# Mutating a minibinder against 5-formyltetrahydrofolate cyclo-ligase

The target is 5-formyltetrahydrofolate cyclo-ligase from Verrucomicrobiota.

Target sequence: MDLRAAKAQLRAEMKALRAELSPASHEQQAAQAASVLLSLPQWSVARVVCLYASFKHELGTHRLLQTALDEGKVLVLPRTQPDGTLSLHEVSDLSTLTSSHLGILEPAPSAPRRDVTEVDLFLVPGLAFAADGHRLGYGAGFYDRLLNQAKPTAFTVGYGFEFQIAPEVPAESHDHCLHAIVTPAGVVPKVSR

Starting binder sequence: MTKQEQLKQNHIKIFNKLKNEFKASNDPKEKDRLDDSFEQYVDRFGDYLTEEEIEEFRADFVR

The two are predicted to dock like this:
């Protein structure tokens, strides 16, 4: 099976599993996953954190965004551009987030920019994750391009439901390999392939 | 012109952009990436379109 076909098969499996998720279970799991992330030593030492505003079926991040602000972190969120690139902006008040032309909450255009190289920890969404750190995400490479600009010491964390953990994720040699993956059940034990 | 209809049209513009880039490319690896980009876009934003509309776009990525 070639790489494209393997990705399509995994995508279909994840969509089927995601369709079974109940709203009540979603909120409880979001709280559990946030607690796991907040317990990481790498979270404790990070000053500048790049998180995202979860959309629809994604594991919810709203409580985590507020907690980052309450702890005094420098919170940055991505803003999508019409050409599909991401810019990072400081957010000090979640009420200032606005719906983009695509319906995703994003920082106001006037929010101060932050250079990608200033970020200590990135929270990274995806459709599926493997214990070796590979991720099936947005095919336009939004996060792969963003993470390629990150400083070498930045810590990258995949964030998803337990059902999104797959035995393997089809990957190319240049794809970013995440340092950790967090689910509501805990930190996924890292394995080598 | 509702806000929901405007959002749908904004997404259709992106679907058309991906389709046009796919059709314009002669590089098989680039076509594979664009097809994957389309499917990932459907995963995140497909709820703005009907299944029939999505299948119409998908048919253009099979070549």
């Amino acid at each position: 099976m070639d790489l494209r076909a393997a990705k399509a098969q995994l995508r279909a499996e994840m969509k089927a599993l995601r369709a079974e998720l109940s709203p009540a279970s979603h909120e409880q799991q979001a709280a559990q996953a946030a607690s796991v992330l907040l317990s990481l030593p790498q979270w404790s030492v990070a000053r500048v954190v790049c998180l995202y505003a979860s959309f629809k079926h994604e594991l919810g991040t709203h409580r985590l965004l507020q907690t980052a602000l309450d702890e005094g972190k420098v919170l940055v969120l991505p803003r999508t551009q019409p050409d599909g690139t991401l810019s990072l902006h400081e957010v000090s008040d979640l009420s200032t987030l606005t719906s983009s032309h695509l319906g995703i909450l994003e920082p106001a255009p006037s929010a101060p920019r932050r250079d990608v190289t200033e970020v200590d920890l990135f929270l990274v969404p995806g459709l599926a994750f493997a214990a070796d750190g590979h991720r099936l995400g947005y095919g336009a490479g939004f996060y792969d391009r963003l993470l390629n600009q990150a400083k070498p010491t930045a810590f990258t964390v995949g964030y998803g439901f337990e059902f999104q953990i797959a035995p393997e994720v089809p990957a190319e040699s240049h794809d970013h390999c995440l340092h950790a993956i967090v689910t509501p059940a805990g930190v996924v034990p890292k394995v080598s392939r | 012109m509702t806000k929901q209809e405007q959002l749908k049209q904004n997404h259709i513009k992106i679907f058309n952009k991906l389709k046009n880039e796919f059709k314009a490319s002669n590089d098989p690896k680039e076509k594979d990436r664009l097809d994957d980009s389309f499917e990932q876009y459907v995963d995140r934003f497909g709820d703005y379109l009907t299944e029939e509309e999505i299948e119409e776009f998908r048919a253009d990525f099979v070549r």

All structures and effects described here are computed, and none has been confirmed by experiment.

Trial 1. K17M alters the binder's first helix, and E39K, Y41F and D43P its second. Lys17 and Tyr41 graze the target's Asp83 and Leu102, respectively. Glu39 and Asp43 lie against target Arg11, with Asp43 forming a salt bridge to it and also touching Leu127. Swapped into the parent sequence, here the starting design, these mutations impair predicted binding. No reliable pose emerges. Proline may disrupt the helix, and lysine may repel Arg11.

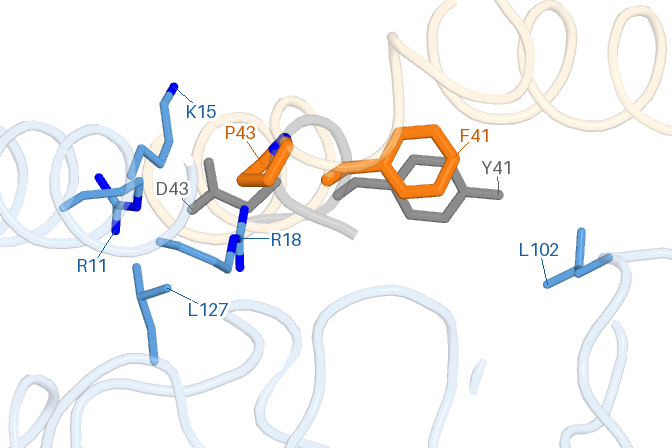
D43P and Y41F, overlaid on the parent's pose near target Arg11, Leu102 and Leu127, with old side chains gray, new ones orange and target residues blue. Each close-up shows one of several predicted models, with close polar atoms joined by dashes; the text counts only contacts that most of the models share.

Trial 2. This trial combines L7M, Q40L, D43L and D47S. Leu7, in the first helix, touches target Leu102. Gln40 rests on target Gly137 and Tyr138 and hydrogen-bonds to the Gly139 backbone, while Asp43 and Asp47 pair with target Arg11 and Lys56. Of the two, parent sequence and variant, the better predicted binder is the parent. The variant's placement is uncertain, perhaps because several polar contacts disappear together.

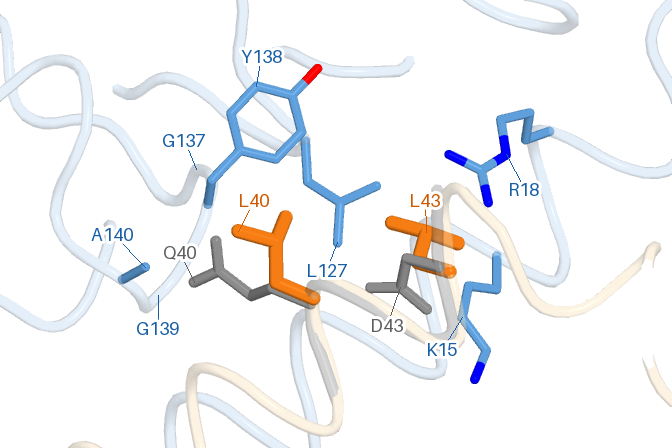
Q40L and D43L, overlaid on the parent's pose near target Leu127, Tyr138 and Gly139.

Trial 3. D43E lengthens the acid facing target Arg11, and F45L replaces a ring that sits against target Phe55, Leu102 and Ile104. Modeling suggests that the binder loses affinity. It cannot be placed with confidence. The charge is preserved, so either the acid's reach or the ring's bulk may matter.

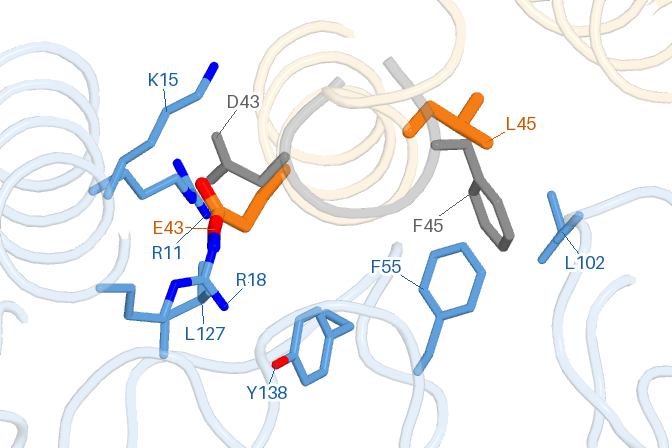
D43E and F45L with target Arg11, Phe55 and Leu102.

Trial 4. The mutations are L7M, H11F, D43Q and R44K. Leu7 and His11 touch target Leu102, with His11 hydrogen-bonding to its backbone. Asp43 pairs with target Arg11, while Arg44 lies against target Phe55 and Tyr138 and pairs with Glu58. In the parent sequence, this set weakens predicted binding. No dependable structure results. Neutralizing Asp43 is one possible cause among several.

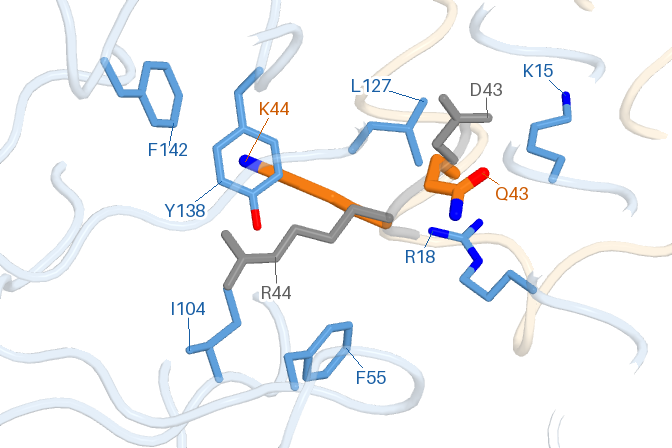
R44K and D43Q, overlaid on the parent's pose near target Phe55, Leu127 and Tyr138.

Trial 5. L7D and F45V change residues that touch target Leu102, while D35R and E39D change acids that meet target Arg4 and Arg11, respectively. Between parent sequence and variant, the prediction favors the parent. The variant has no clear pose. Arg35 would plausibly repel the target's Arg4, and Val45 would cover less hydrophobic surface.

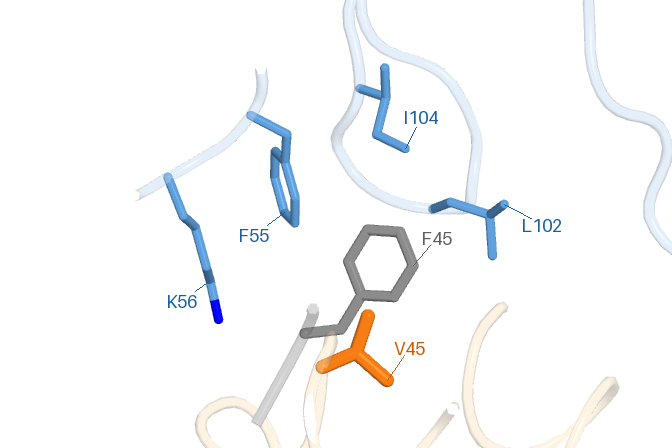
F45V with target Phe55, Leu102 and Ile104.

Trial 6. L7V, D36E, S37T and D43G come together. Leu7 contacts target Leu102, Asp36 pairs with target Lys7 and Arg11, Ser37 brushes target Ala140, and Asp43 pairs with Arg11. Modeled affinity falls. The complex is poorly defined. Glycine removes a salt bridge and may loosen the helix, though the other mutations could contribute.

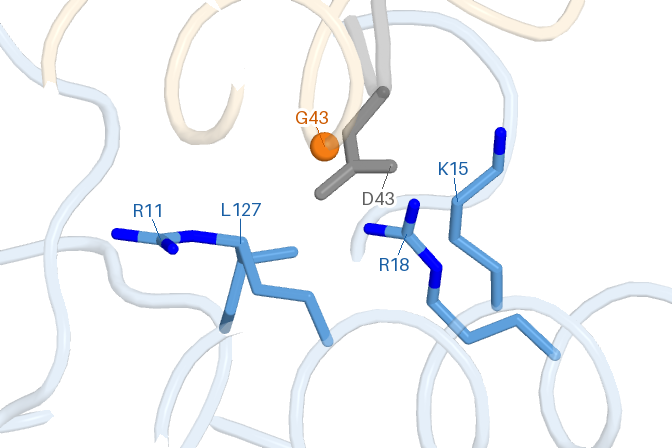
D43G with target Arg11, Lys15, Arg18 and Leu127.

Trial 7. Y48F removes the hydroxyl from a second-helix ring that leans on target Phe55 and Lys56. Swapped into the parent sequence, it leaves predicted binding about the same, and it is not kept. Phe48 retains the Phe55 contact but not the Lys56 one. Binder Gln40 now touches target Ala140, and Asp47 hydrogen-bonds to target His57. The hydroxyl seems dispensable.

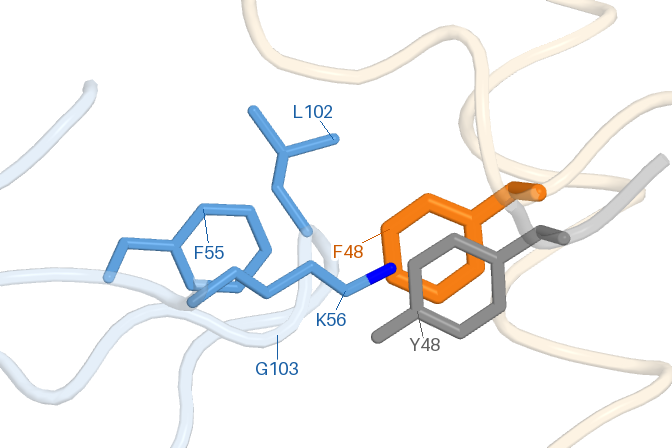
Y48F with target Phe55, Lys56 and Leu102.

Trial 8. E39I puts a branched hydrophobic side chain where glutamate lies against target Arg11. Of the two sequences, the parent is expected to bind better. The variant finds no convincing pose. An acid probably suits this positively charged target helix, and isoleucine offers it no complementary charge.

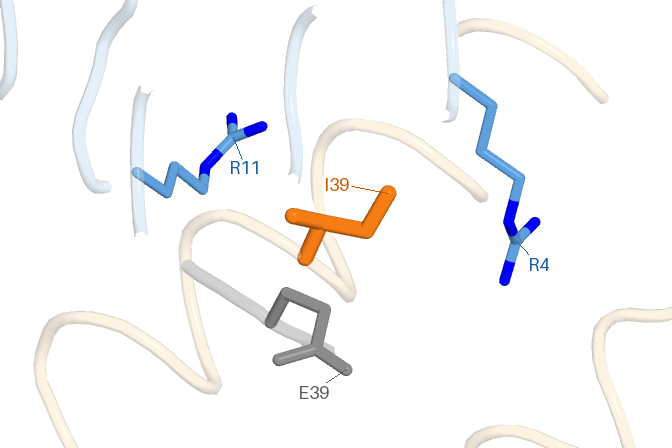
E39I with target Arg4 and Arg11.

Trial 9. Y48L trades the ring beside target Phe55 and Lys56 for an aliphatic side chain. Modeling suggests a loss of affinity. The binder's position becomes uncertain. Since phenylalanine is tolerated here, the flat aromatic face appears to matter more than hydrophobicity alone.

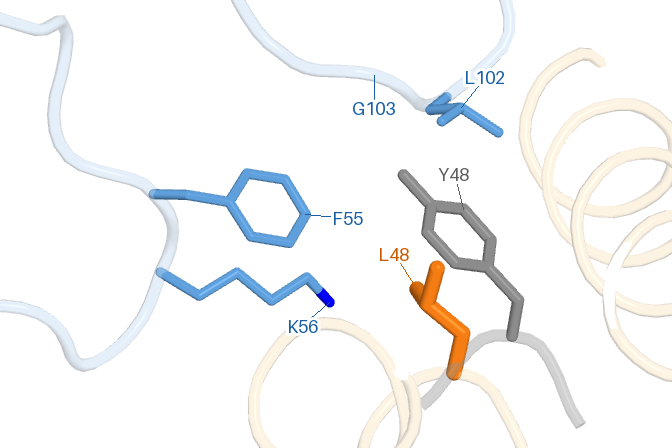
Y48L with target Phe55, Lys56 and Leu102.

Trial 10. F45N introduces a small amide in place of the ring touching target Phe55, Leu102 and Ile104. This mutation impairs the parent sequence's predicted binding. No trustworthy complex forms. Together with the leucine and valine variants, this suggests that the greasy patch needs a large nonpolar partner.

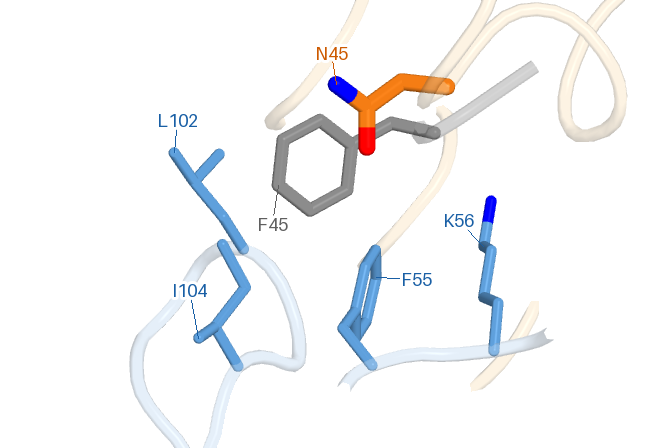
F45N with target Phe55, Leu102 and Ile104.

Trial 11. K13E reverses a first-helix charge that has no lasting contact with the target. Neither variant nor parent sequence is clearly the better predicted binder, so the parent stays. Glu13 is equally detached, which likely explains the indifference, although binder Asp35 stops nestling against target Arg4.

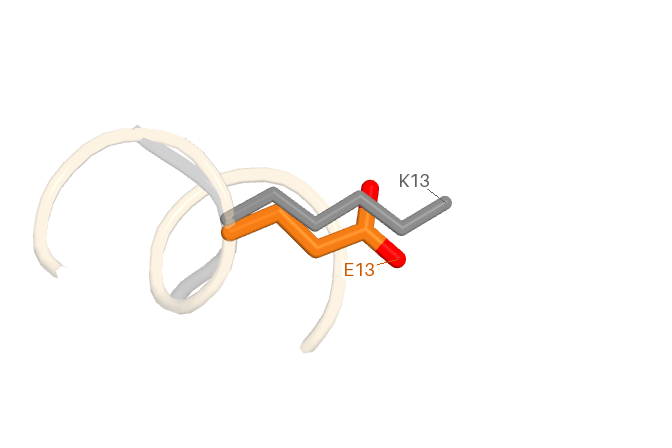
K13E, with no target residue near enough to draw.

Trial 12. R44K shortens the basic residue that meets target Phe55, Tyr138 and Glu58. R63F replaces the binder's last residue, which has no persistent target contact. Modeling suggests that the binder gains affinity, and both mutations are carried forward. Lys44 preserves arginine's contacts, salt bridge included, while Phe63 settles against target Arg4. Exchanging a positive charge for a ring there may help, but neither mutation is tested alone.

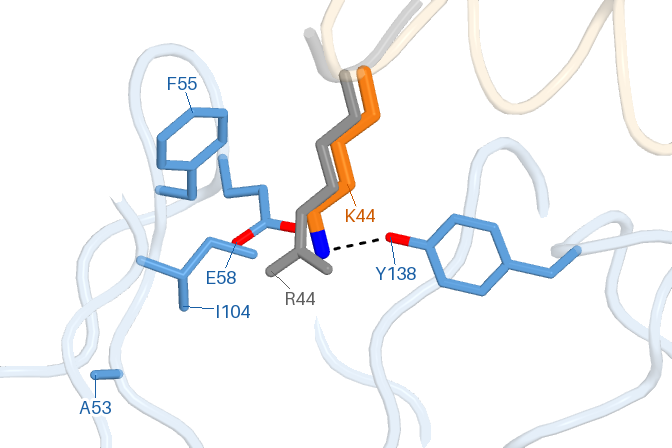
R44K with target Phe55, Glu58 and Tyr138.

Trial 13. D47H changes a second-helix acid that now only skims target Lys56 and His57. Swapped into the new parent sequence, it sharply impairs predicted binding. The pose becomes unreliable. Such light contacts do not explain so large an effect, though losing negative charge near Lys56 may contribute.

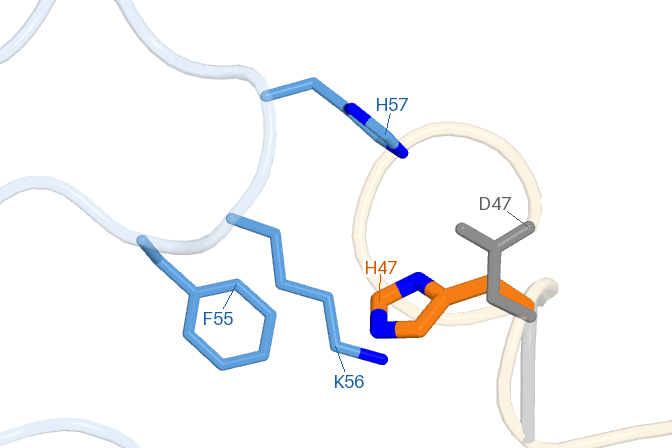
D47H, overlaid on the parent's pose near target Phe55, Lys56 and His57.

Trial 14. L7R, N10Q, D35M and D47N are made together. Leu7 touches target Leu102, and Asn10 hydrogen-bonds to the backbone of target His101. Asp35 pairs with target Arg4, and Asp47 sits near target Lys56 and His57. Of the two sequences, the parent is by far the better predicted binder. The variant lacks a credible pose. Removing acids and adding arginine probably suits this basic surface poorly.

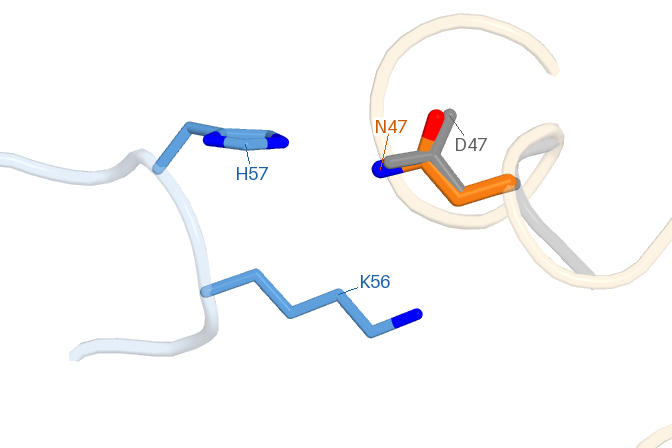
D47N, overlaid on the parent's pose near target Lys56 and His57.

Trial 15. H11L replaces the first-helix histidine that touches target Leu102 and hydrogen-bonds to its backbone. Modeling suggests a large gain in affinity, and the mutation joins the parent sequence. Leu11 gives up the hydrogen bond but stays against Leu102. Binder Ile14 and Tyr41 now close around Leu102 too, and Tyr41 reaches target Ala140. A snugger hydrophobic pocket likely outweighs the lost bond. Phenylalanine accompanied other mutations in trial 4, so its own effect is unknown.

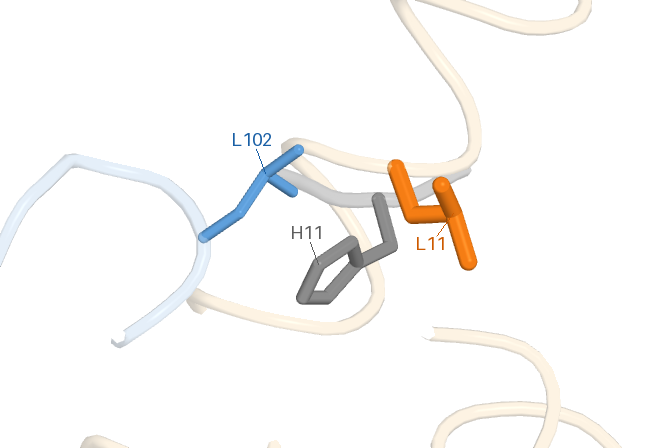
H11L with target Leu102.

Trial 16. The mutations are L7Y, E21Q, N26T and Q40G. Leu7 touches target Leu102, while first-helix Glu21 and loop residue Asn26 have no stable target contacts. Gln40 lies along the target's Gly137 to Gly141 stretch, hydrogen-bonding to its backbone. Swapped into the parent sequence, the set boosts predicted binding and is kept. Tyr7 spreads across target His101, Leu102 and Gly103. Gly40 only grazes target Arg11, Tyr138 and Gly139, and Gln21 and Thr26 remain detached. Binder Asp43 gains a backbone hydrogen bond with target Arg18, and Asp47 bonds to target His57, while Tyr41 leaves Ala140. The broader ring may help, or glycine may let the helix settle differently, but their contributions cannot be separated.

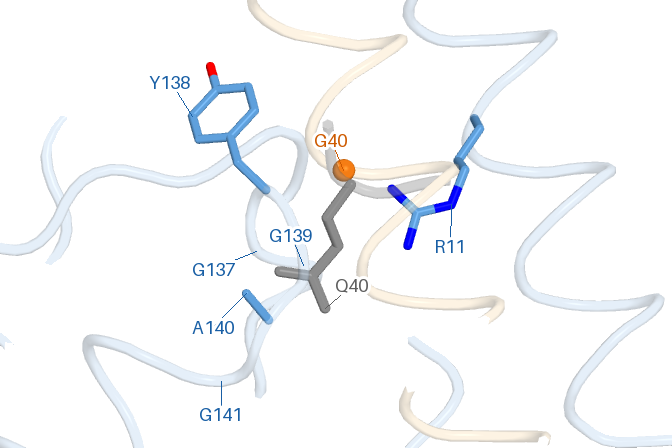
Q40G with target Arg11, Tyr138, Gly139 and Ala140.

The best design overall carries L7Y, H11L, E21Q, N26T, Q40G, R44K and R63F. It has a confidently modeled interface and is predicted to bind far better than the starting design.

Final binder sequence: MTKQEQYKQNLIKIFNKLKNQFKASTDPKEKDRLDDSFEGYVDKFGDYLTEEEIEEFRADFVF

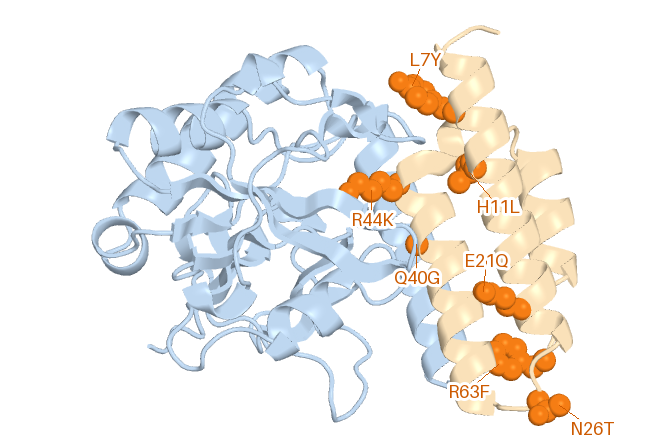
The final complex, with the target pale blue, the binder pale orange and the mutated side chains as orange spheres.

For this target, the predictions favor hydrophobic enclosure of its Leu102, here by binder Tyr7, Leu11, Ile14, Tyr41 and Phe45, with Leu11 giving the clearest individual gain. They also favor aromatic rings at binder positions 45 and 48, facing the target's Phe55 and Lys56 loop. Around this core, binder Asn10 bonds to the backbone of target His101, Lys44 pairs with target Glu58, and Phe63 rests on target Arg4.

The target's basic residues appear to want acids: binder Asp35 for Arg4, Asp36 for Lys7, Glu39 and Asp43 for Arg11, Glu51 for Lys15, and Asp47 near Lys56 and His57. Among these, only positions 39 and 47 are tested alone, and every variant that loses Asp43 fares worse but also carries other mutations. The predictions argue against removing these acids or replacing the rings at 45 and 48 with smaller, nonaromatic side chains, whereas the hydrogen bonds of binder His11 and Gln40 appear expendable.